# Design review: a minibinder against histone H1.0-A

The target is the H15 domain of histone H1.0-A from Xenopus laevis.

Target sequence: DHPKYSDMILDAVQAEKSRSGSSRQSIQKYIKNNYTVGENADSQIKLSIKRLVTSGTLKQTKGVGASGSFRLAK

Starting binder sequence: SSRYAGLSPAERLRKLDRALDILMDVDPEEAQQHQGQLDEEQRRMIQEIMEIVGPAMSPEQREIFYEYLRAAPRRHLERILREIENN

Predicted structure:
Amino acid sequence: DHPKYSDMILDAVQAEKSRSGSSRQSIQKYIKNNYTVGENADSQIKLSIKRLVTSGTLKQTKGVGASGSFRLAK
Amino acid sequence: SSRYAGLSPAERLRKLDRALDILMDVDPEEAQQHQGQLDEEQRRMIQEIMEIVGPAMSPEQREIFYEYLRAAPRRHLERILREIENN
Repeated sequence: DHPKYSDMILDAVQAEKSRSGSSRQSIQKYIKNNYTVGENADSQIKLSIKRLVTSGTLKQTKGVGASGSFRLAK
Repeated sequence: SSRYAGLSPAERLRKLDRALDILMDVDPEEAQQHQGQLDEEQRRMIQEIMEIVGPAMSPEQREIFYEYLRAAPRRHLERILREIENN
């Protein structure tokens, strides 16, 4: 069992504590190491990051696409 | 039914993951310039992509993914189709 993907992503970003942000890959690694997730986790993480950026909860800080980094916008 | 009706859930999920990687490579500044400029061929490509990978997503996820596709330049849509329609 696991929380909503949005909550796990925020946990990962907060746990890394990087002012420059967390990469998608580090978020994926954190979630897979700390939660039990299904085989569709990578796709759900990607979609949830986009939703969080669109909503303003996360800000993309560098890179584009697969190399982007994300941090809390507040 | 469509020619993609025989794809397994696992195949659709792999194709979705590849499509998302391509979409995440879209330059955000270029994506912003593309909104509101879809032609008939772009709409056709988006429809076909959605037929292939849409069943792997919930309705809410399909809305989010569709907005990614609408913002993508033609070349990215072409690349997605090329990579997913024959695997």

All structures and binding outcomes here are computed predictions, and none has been measured in an experiment.

## Design 1: Y68N

Predicted affinity for the target improves after Y68N. In helix 3 of the starting binder, Y68 lies against target L47 and K50. The smaller asparagine keeps only the K50 contact, and binder M24 now reaches that lysine too. Removing the bulky ring may let the binder settle differently around it. This design becomes the current lead.

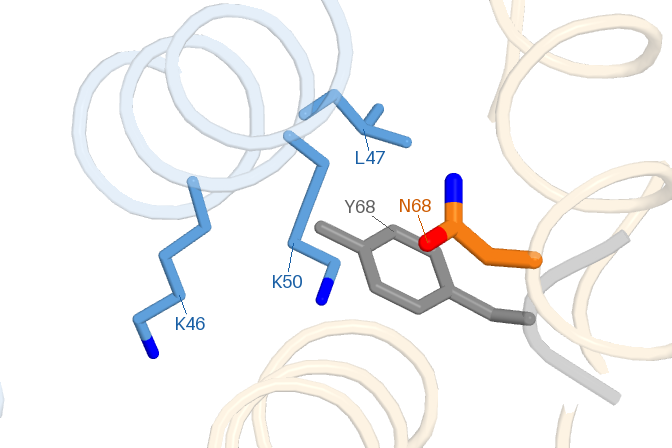
Y68N beside target K46, L47 and K50, with the old side chain in gray, the new one in orange and target residues in blue. Each close-up shows one of several predicted models, with close polar atoms joined by dashes; the text counts only contacts that most of the models share.

## Design 2: D27Y and Q47R

With D27Y and Q47R, modelled binding improves relative to the current lead. Binder D27, in the loop after helix 1, has no stable partner. The tyrosine rests against target Q60, T61, K62 and S67 and hydrogen-bonds to the backbone of S67 and G68. Binder M24 gains contact with target I49, and backbone hydrogen bonds form from binder M24 to target Q60 and from binder V26 to target K50.

Binder position 47, in helix 2, makes no lasting target contact as either residue. The tyrosine, with a broad ring and a polar tip suited to an exposed strand and loop, is the likelier cause, although this design does not separate the two. Both mutations carry forward.

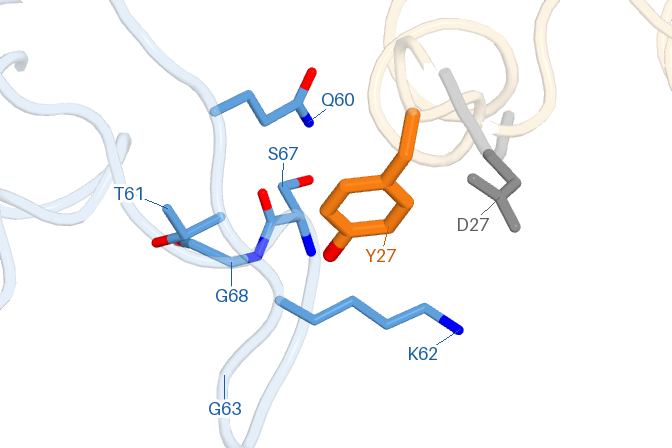
D27Y with target Q60, T61, K62, G63, S67 and G68.

## Design 3: N68I

Binding under N68I is predicted to be preserved. Isoleucine touches target K50 just as asparagine does, so a polar group seems unnecessary here. Binder L13 gains contact with target E39 and binder E29 forms a salt bridge with target K62, while binder L23 loses its backbone hydrogen bond to target K50 and binder M24 leaves target I49. These changes may offset each other. The current lead stays, with N68.

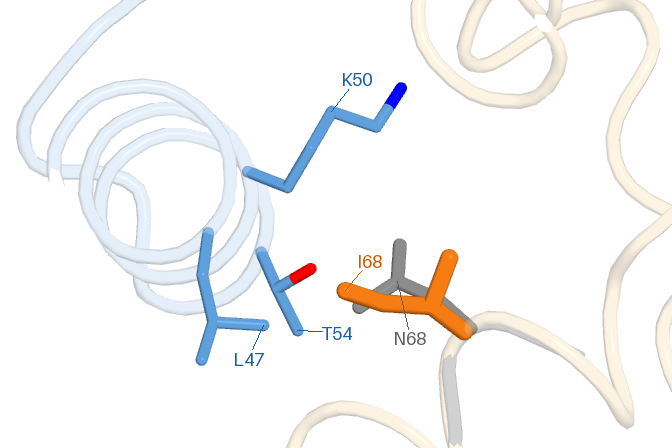
N68I with target L47, K50 and T54.

## Design 4: N68L

As for N68L, the binder ends up with worse predicted binding. Leucine also sits against target K50, so the local contact does not explain the difference from asparagine or isoleucine. Farther away, binder M24 and D25 engage target G65, while binder M24 loses target I49 and Q60, and binder Y27 also leaves Q60. Side-chain shape at binder position 68 may influence how that segment sits. The mutation is dropped.

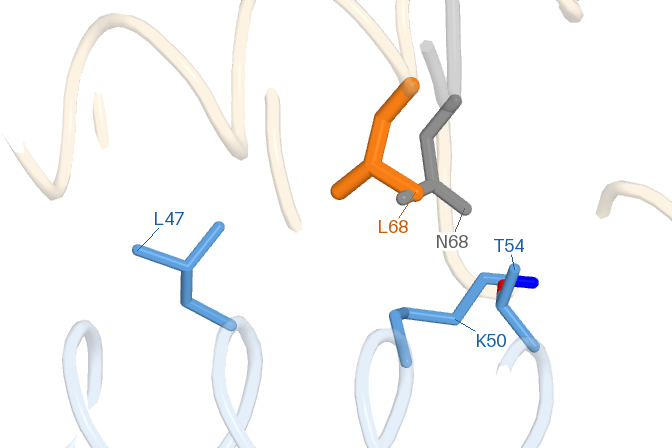
N68L with target L47, K50 and T54.

## Design 5: L23D, E60S and N68Q

In the L23D, E60S and N68Q variant, the computed association is far weaker than in the current lead. Binder position 23 trades a backbone hydrogen bond to target K50 for a salt bridge. Binder S60 gives up a marginal contact with target R51, and binder Q68 keeps target K50 while adding a hydrogen bond to the backbone of target L47.

Despite these new polar contacts, the binder shifts, and its L13, D17 and M24 lose interactions with target N40, S43 and I49, respectively. Replacing a helix 1 leucine with a charge may disturb the binder's packing, but no single mutation can be blamed. None is kept.

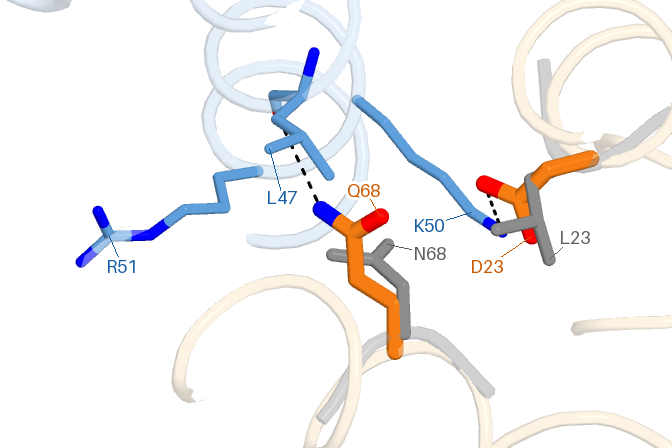
N68Q and L23D with target L47, K50 and R51, the old binder superimposed on the new pose.

## Design 6: D17N

Predicted binding deteriorates sharply after D17N. Binder D17, in helix 1, hydrogen-bonds to target S43 and forms a salt bridge with target K46. Asparagine is nearly the same size and hydrogen-bonds to both residues, but carries no charge. The binder also loses its L13 contact with target N40 and backbone hydrogen bonds to target K50 and Q60. The charge pair probably helps position the helix on this lysine-rich surface. D17 stays.

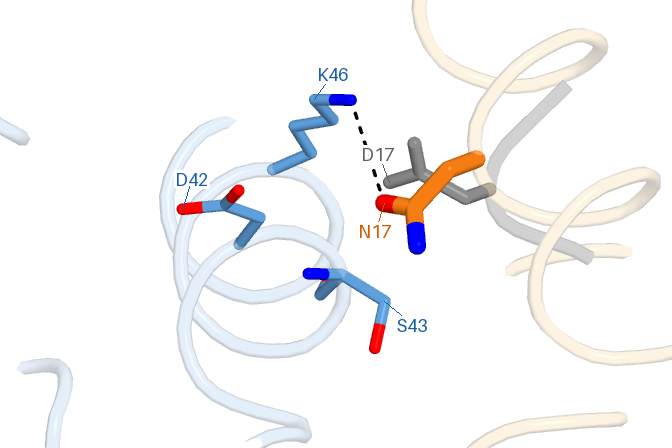
D17N with target D42, S43 and K46.

## Design 7: D21E, Q42F and N68I

Computed affinity after D21E, Q42F and N68I is improved. In helix 1, binder D21 pairs with target K46 alone, whereas the longer glutamate forms salt bridges with both target R24 and K46 and lies along the lysine. Binder position 42, in helix 2, has no stable target contact before or after, and I68 keeps the contact with target K50. Binder L13 picks up target E39.

Since N68I alone makes little difference, the glutamate's reach is a plausible explanation, though it is not tested separately. All three mutations enter the current lead.

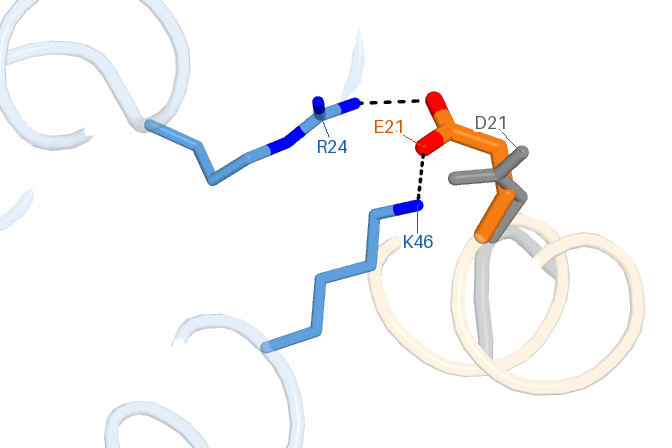
D21E with target R24 and K46.

## Design 8: V26D, Y27D and Q61F

With V26D, Y27D and Q61F, modelled binding falls far below that of the current lead. Binder D26 forms a salt bridge with target K50 in place of valine's backbone hydrogen bond, and binder F61 adds target Q44 to the glutamine's contact with target L47. Binder D27, however, loses the tyrosine's whole hold on target Q60, T61, K62 and G68. The new contacts apparently fail to compensate, and may carry costs of their own. The current lead stands.

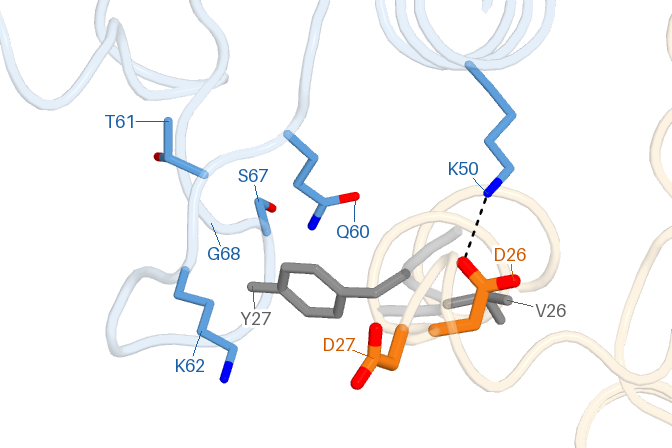
Y27D and V26D with target K50, Q60, T61, K62, S67 and G68.

## Design 9: L13Q, M24Q and P28Y

Under L13Q, M24Q and P28Y, predicted binding is severely impaired. In the current lead, binder L13 meets target E39 and N40, binder M24 nestles among target K46, I49, K50 and F70, and binder P28 only grazes target V53 and Q60. The variant cannot be placed reliably, so its contacts are unknown. A polar amide may suit the methionine's largely nonpolar site poorly, but the other mutations could contribute. All are discarded.

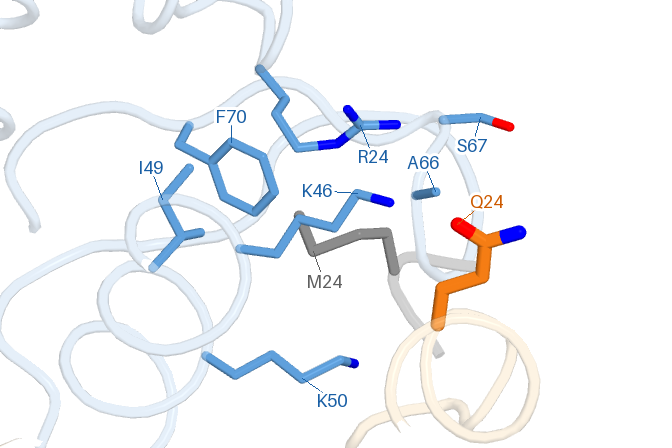
M24Q with target R24, K46, I49, K50, A66, S67 and F70.

## Design 10: E11Q, V26M and Y27D

As for E11Q, V26M and Y27D, the binder is expected to bind far worse. Binder position 11 has no steady partner either way. Binder M26 loses the backbone hydrogen bond to target K50 and only brushes K50 and Q60, while binder D27 retains just a faint contact with target K62. A loosened binder loop is the likely cause, with each mutation's share unresolved. None carries forward.

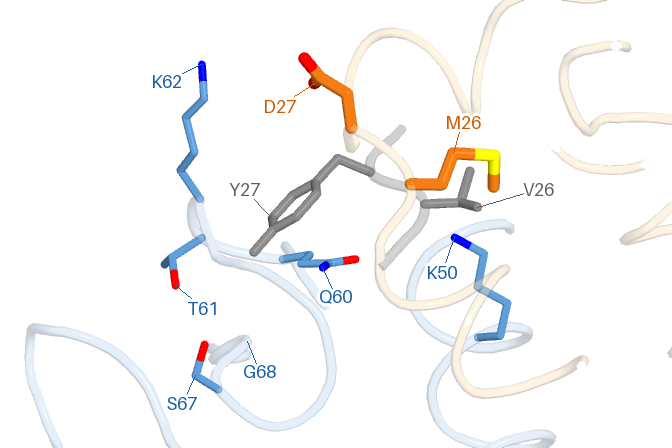
Y27D and V26M with target K50, Q60, T61, K62, S67 and G68.

## Design 11: L13I and Y27D

In the L13I and Y27D variant, the modelled interaction is weaker than in the current lead. Binder I13 keeps target N40 but loses E39. Binder D27 again only skims target K62, and binder V26 loses its backbone hydrogen bond to target K50 despite being unchanged. This suggests that the tyrosine helps hold its neighbour in place, although L13I may also matter. Neither mutation is kept.

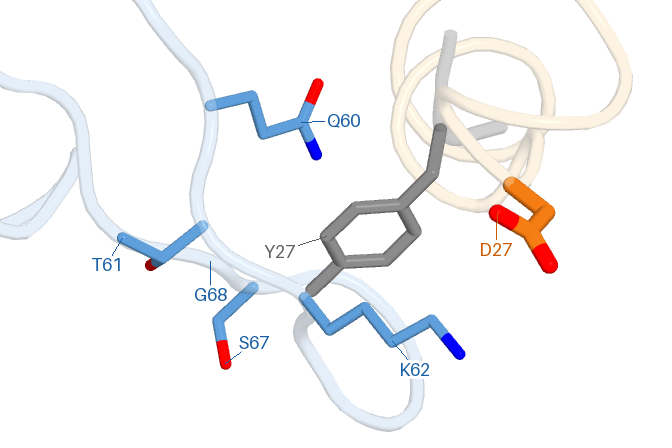
Y27D with target Q60, T61, K62, S67 and G68.

## Design 12: L20S, Y27Q and P28F

Predicted binding deteriorates after L20S, Y27Q and P28F. Binder S20 touches the same target residues as the leucine, S43, K46 and L47, but offers much less nonpolar surface. Binder Q27 exchanges the tyrosine's contacts for glancing ones with target K50 and V64. Binder F28 leans on target K50 and V53, where proline makes little contact.

The binder moves, losing the hydrogen bond from its D17 to target S43 and the salt bridges from its E21. Any of the mutations could drive that shift, and the current lead is retained.

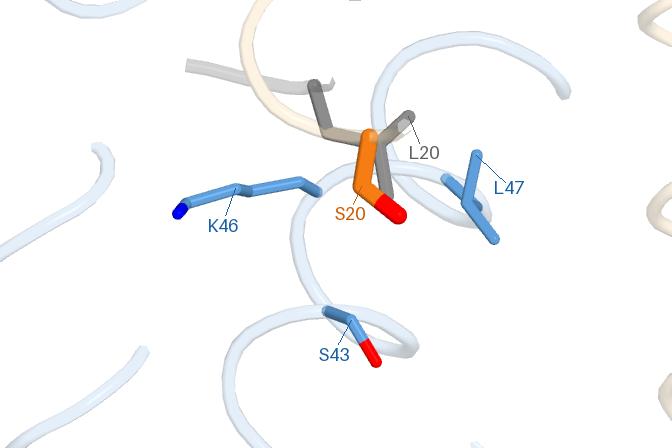
L20S with target S43, K46 and L47.

## Design 13: V26I

Predicted affinity after V26I is reduced. Isoleucine is only one carbon larger, yet this binder residue loses its backbone hydrogen bond to target K50 and merely grazes K50 and Q60. Binder F65 also leaves target L47, although binder Y27 gains packing against target S67 and G68. Aspartate and methionine variants lose the same hydrogen bond, so valine may support the loop shape that presents it. V26 stays.

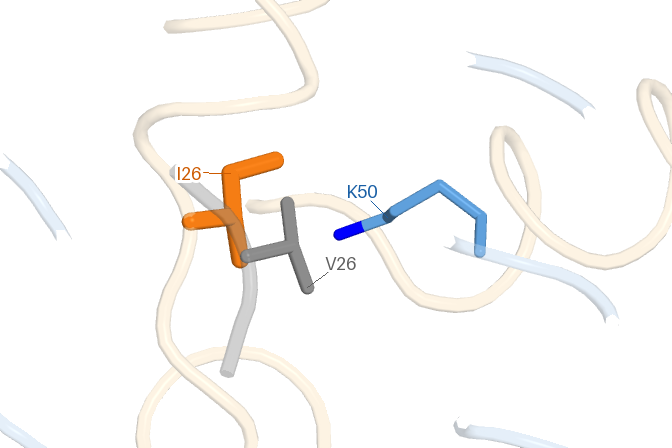
V26I with target K50.

## Design 14: H76N

With H76N, computed binding deteriorates greatly relative to the current lead. Neither residue at this helix 4 position makes steady contact with the target. Elsewhere, binder M24 and D25 gain target G65 and V64, respectively, and binder L13 loses target E39. The contacts do not explain so large a loss, though an effect on the binder's own fold is possible. H76 stays.

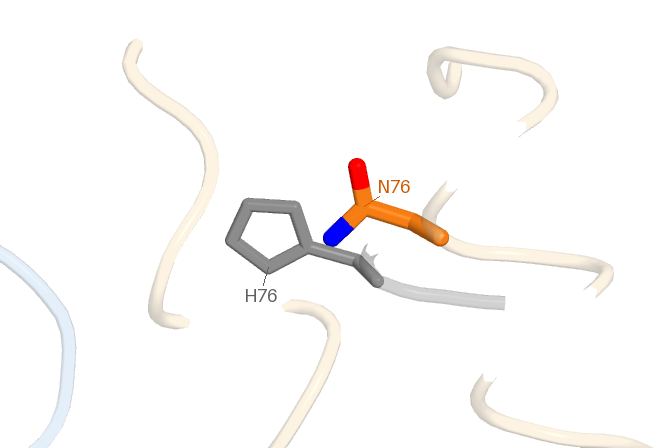
H76N, with no target residue near enough to be drawn.

## Design 15: Y27D

Modelled binding under Y27D alone is impaired. The tyrosine's contacts with target Q60, T61, K62 and G68 give way to a slight touch on target V64. Binder M24 also loses target F70, and binder V26 loses its hydrogen bond to target K50. This isolates the tyrosine's contribution and suggests that it steadies the surrounding segment. The larger losses in designs 8 and 10 probably involve their other mutations too. Y27 stays.

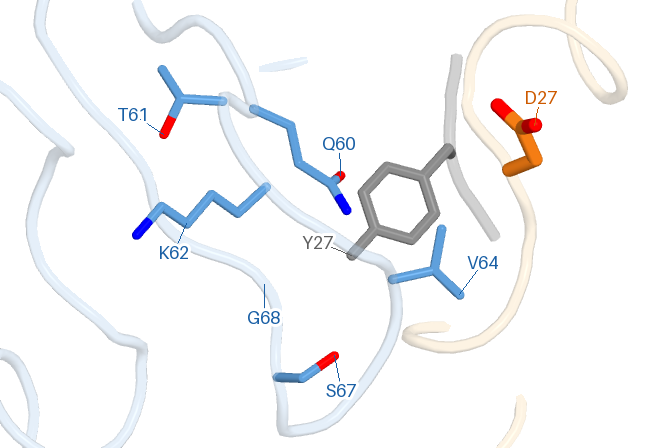
Y27D with target Q60, T61, K62, V64, S67 and G68.

## Design 16: M24S and Y27W

As for M24S and Y27W, the binder ends up with far worse predicted binding. No dependable placement emerges, so there are no new contacts to compare. Serine is probably too short to fill the methionine's site beside target I49 and F70. Tryptophan is bulkier than tyrosine and lacks its hydroxyl, which could cost the hydrogen bond to target G68. Either may be responsible, and both are dropped.

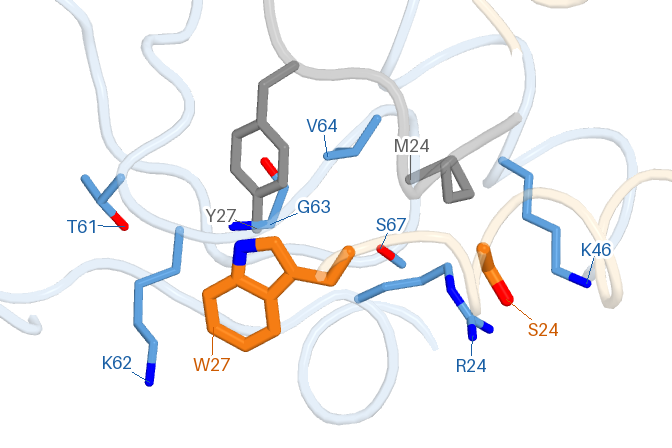
M24S and Y27W with target R24, K46, T61, K62, G63, V64 and S67.

## Design 17: L16A

In the L16A variant, the predicted interaction is far weaker than in the current lead. Binder L16, in helix 1, rests on target S43, whereas alanine has no stable target contact. Binder L13, a turn away, also loses target E39 and N40. The leucine's bulk seems to seat this end of the helix, despite its modest direct contact. L16 stays.

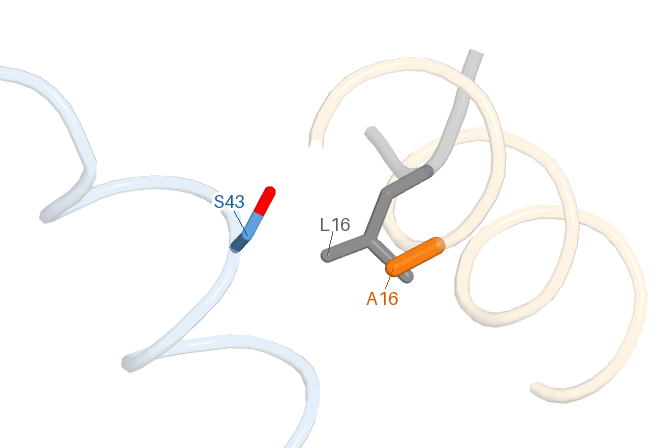
L16A with target S43.

## Design 18: M24D and I64F

Computed binding deteriorates sharply after M24D and I64F. The variant has no reliable bound arrangement. Aspartate would bring a short, charged side chain to the methionine's site by target I49 and F70, and phenylalanine may crowd the place where binder I64 meets target L47 and R51. Their effects cannot be separated, and neither is kept.

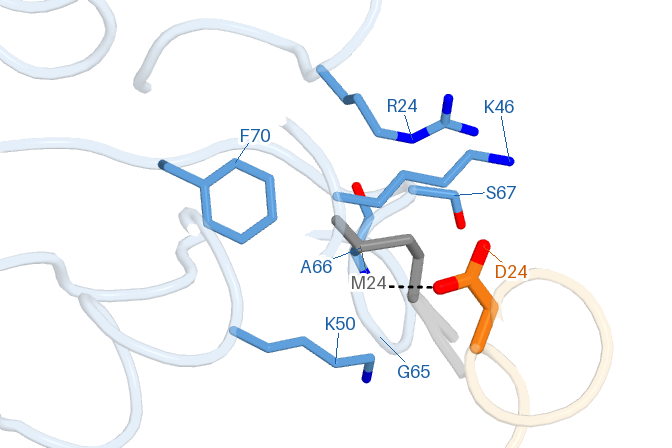
M24D with target R24, K46, K50, G65, A66, S67 and F70.

## The final design: D21E, D27Y, Q42F, Q47R and Y68I

Design 7 is the best overall. It is predicted to bind far better than the starting binder, with moderate confidence in the modelled interface.

Final binder sequence: SSRYAGLSPAERLRKLDRALEILMDVYPEEAQQHQGQLDEEFRRMIREIMEIVGPAMSPEQREIFYEILRAAPRRHLERILREIENN

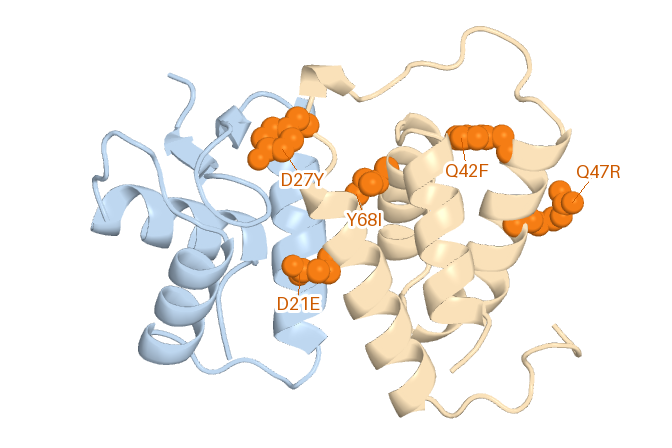
The whole final complex, with the target in pale blue, the binder in pale orange and side chains that differ from the start as orange spheres.

## What this target wants from a binder

The predictions favor a helix 1 that combines nonpolar bulk with well-placed acids. Binder L13, L16 and L20 cover the target from E39 to L47. Binder D17 pairs with target K46, and binder E21 reaches both target R24 and K46. Shrinking L16 to alanine or neutralizing D17 is each enough for a large predicted loss.

At the end of that helix, the predictions favor binder M24 against target I49 and F70. Every design with a polar replacement loses a reliable placement, though each carries other mutations. In the following loop, they favor binder V26, whose backbone bonds to target K50, and binder Y27, which covers target Q60 to K62 and bonds to the backbone of target G68.

In helix 3, binder Q61, I64 and F65 surround target L47. Binder position 68 meets target K50 and does better with asparagine or isoleucine than with tyrosine or leucine. Binder F42 and R47 have no demonstrated benefit of their own.

The predictions give no support to adding acids simply because the target is basic: designs with aspartate at binder position 23 or 26 gain a salt bridge to target K50 yet, with their accompanying mutations, fare far worse. They also disfavor V26I and H76N, so neither a conservative mutation nor one away from the interface should be assumed harmless.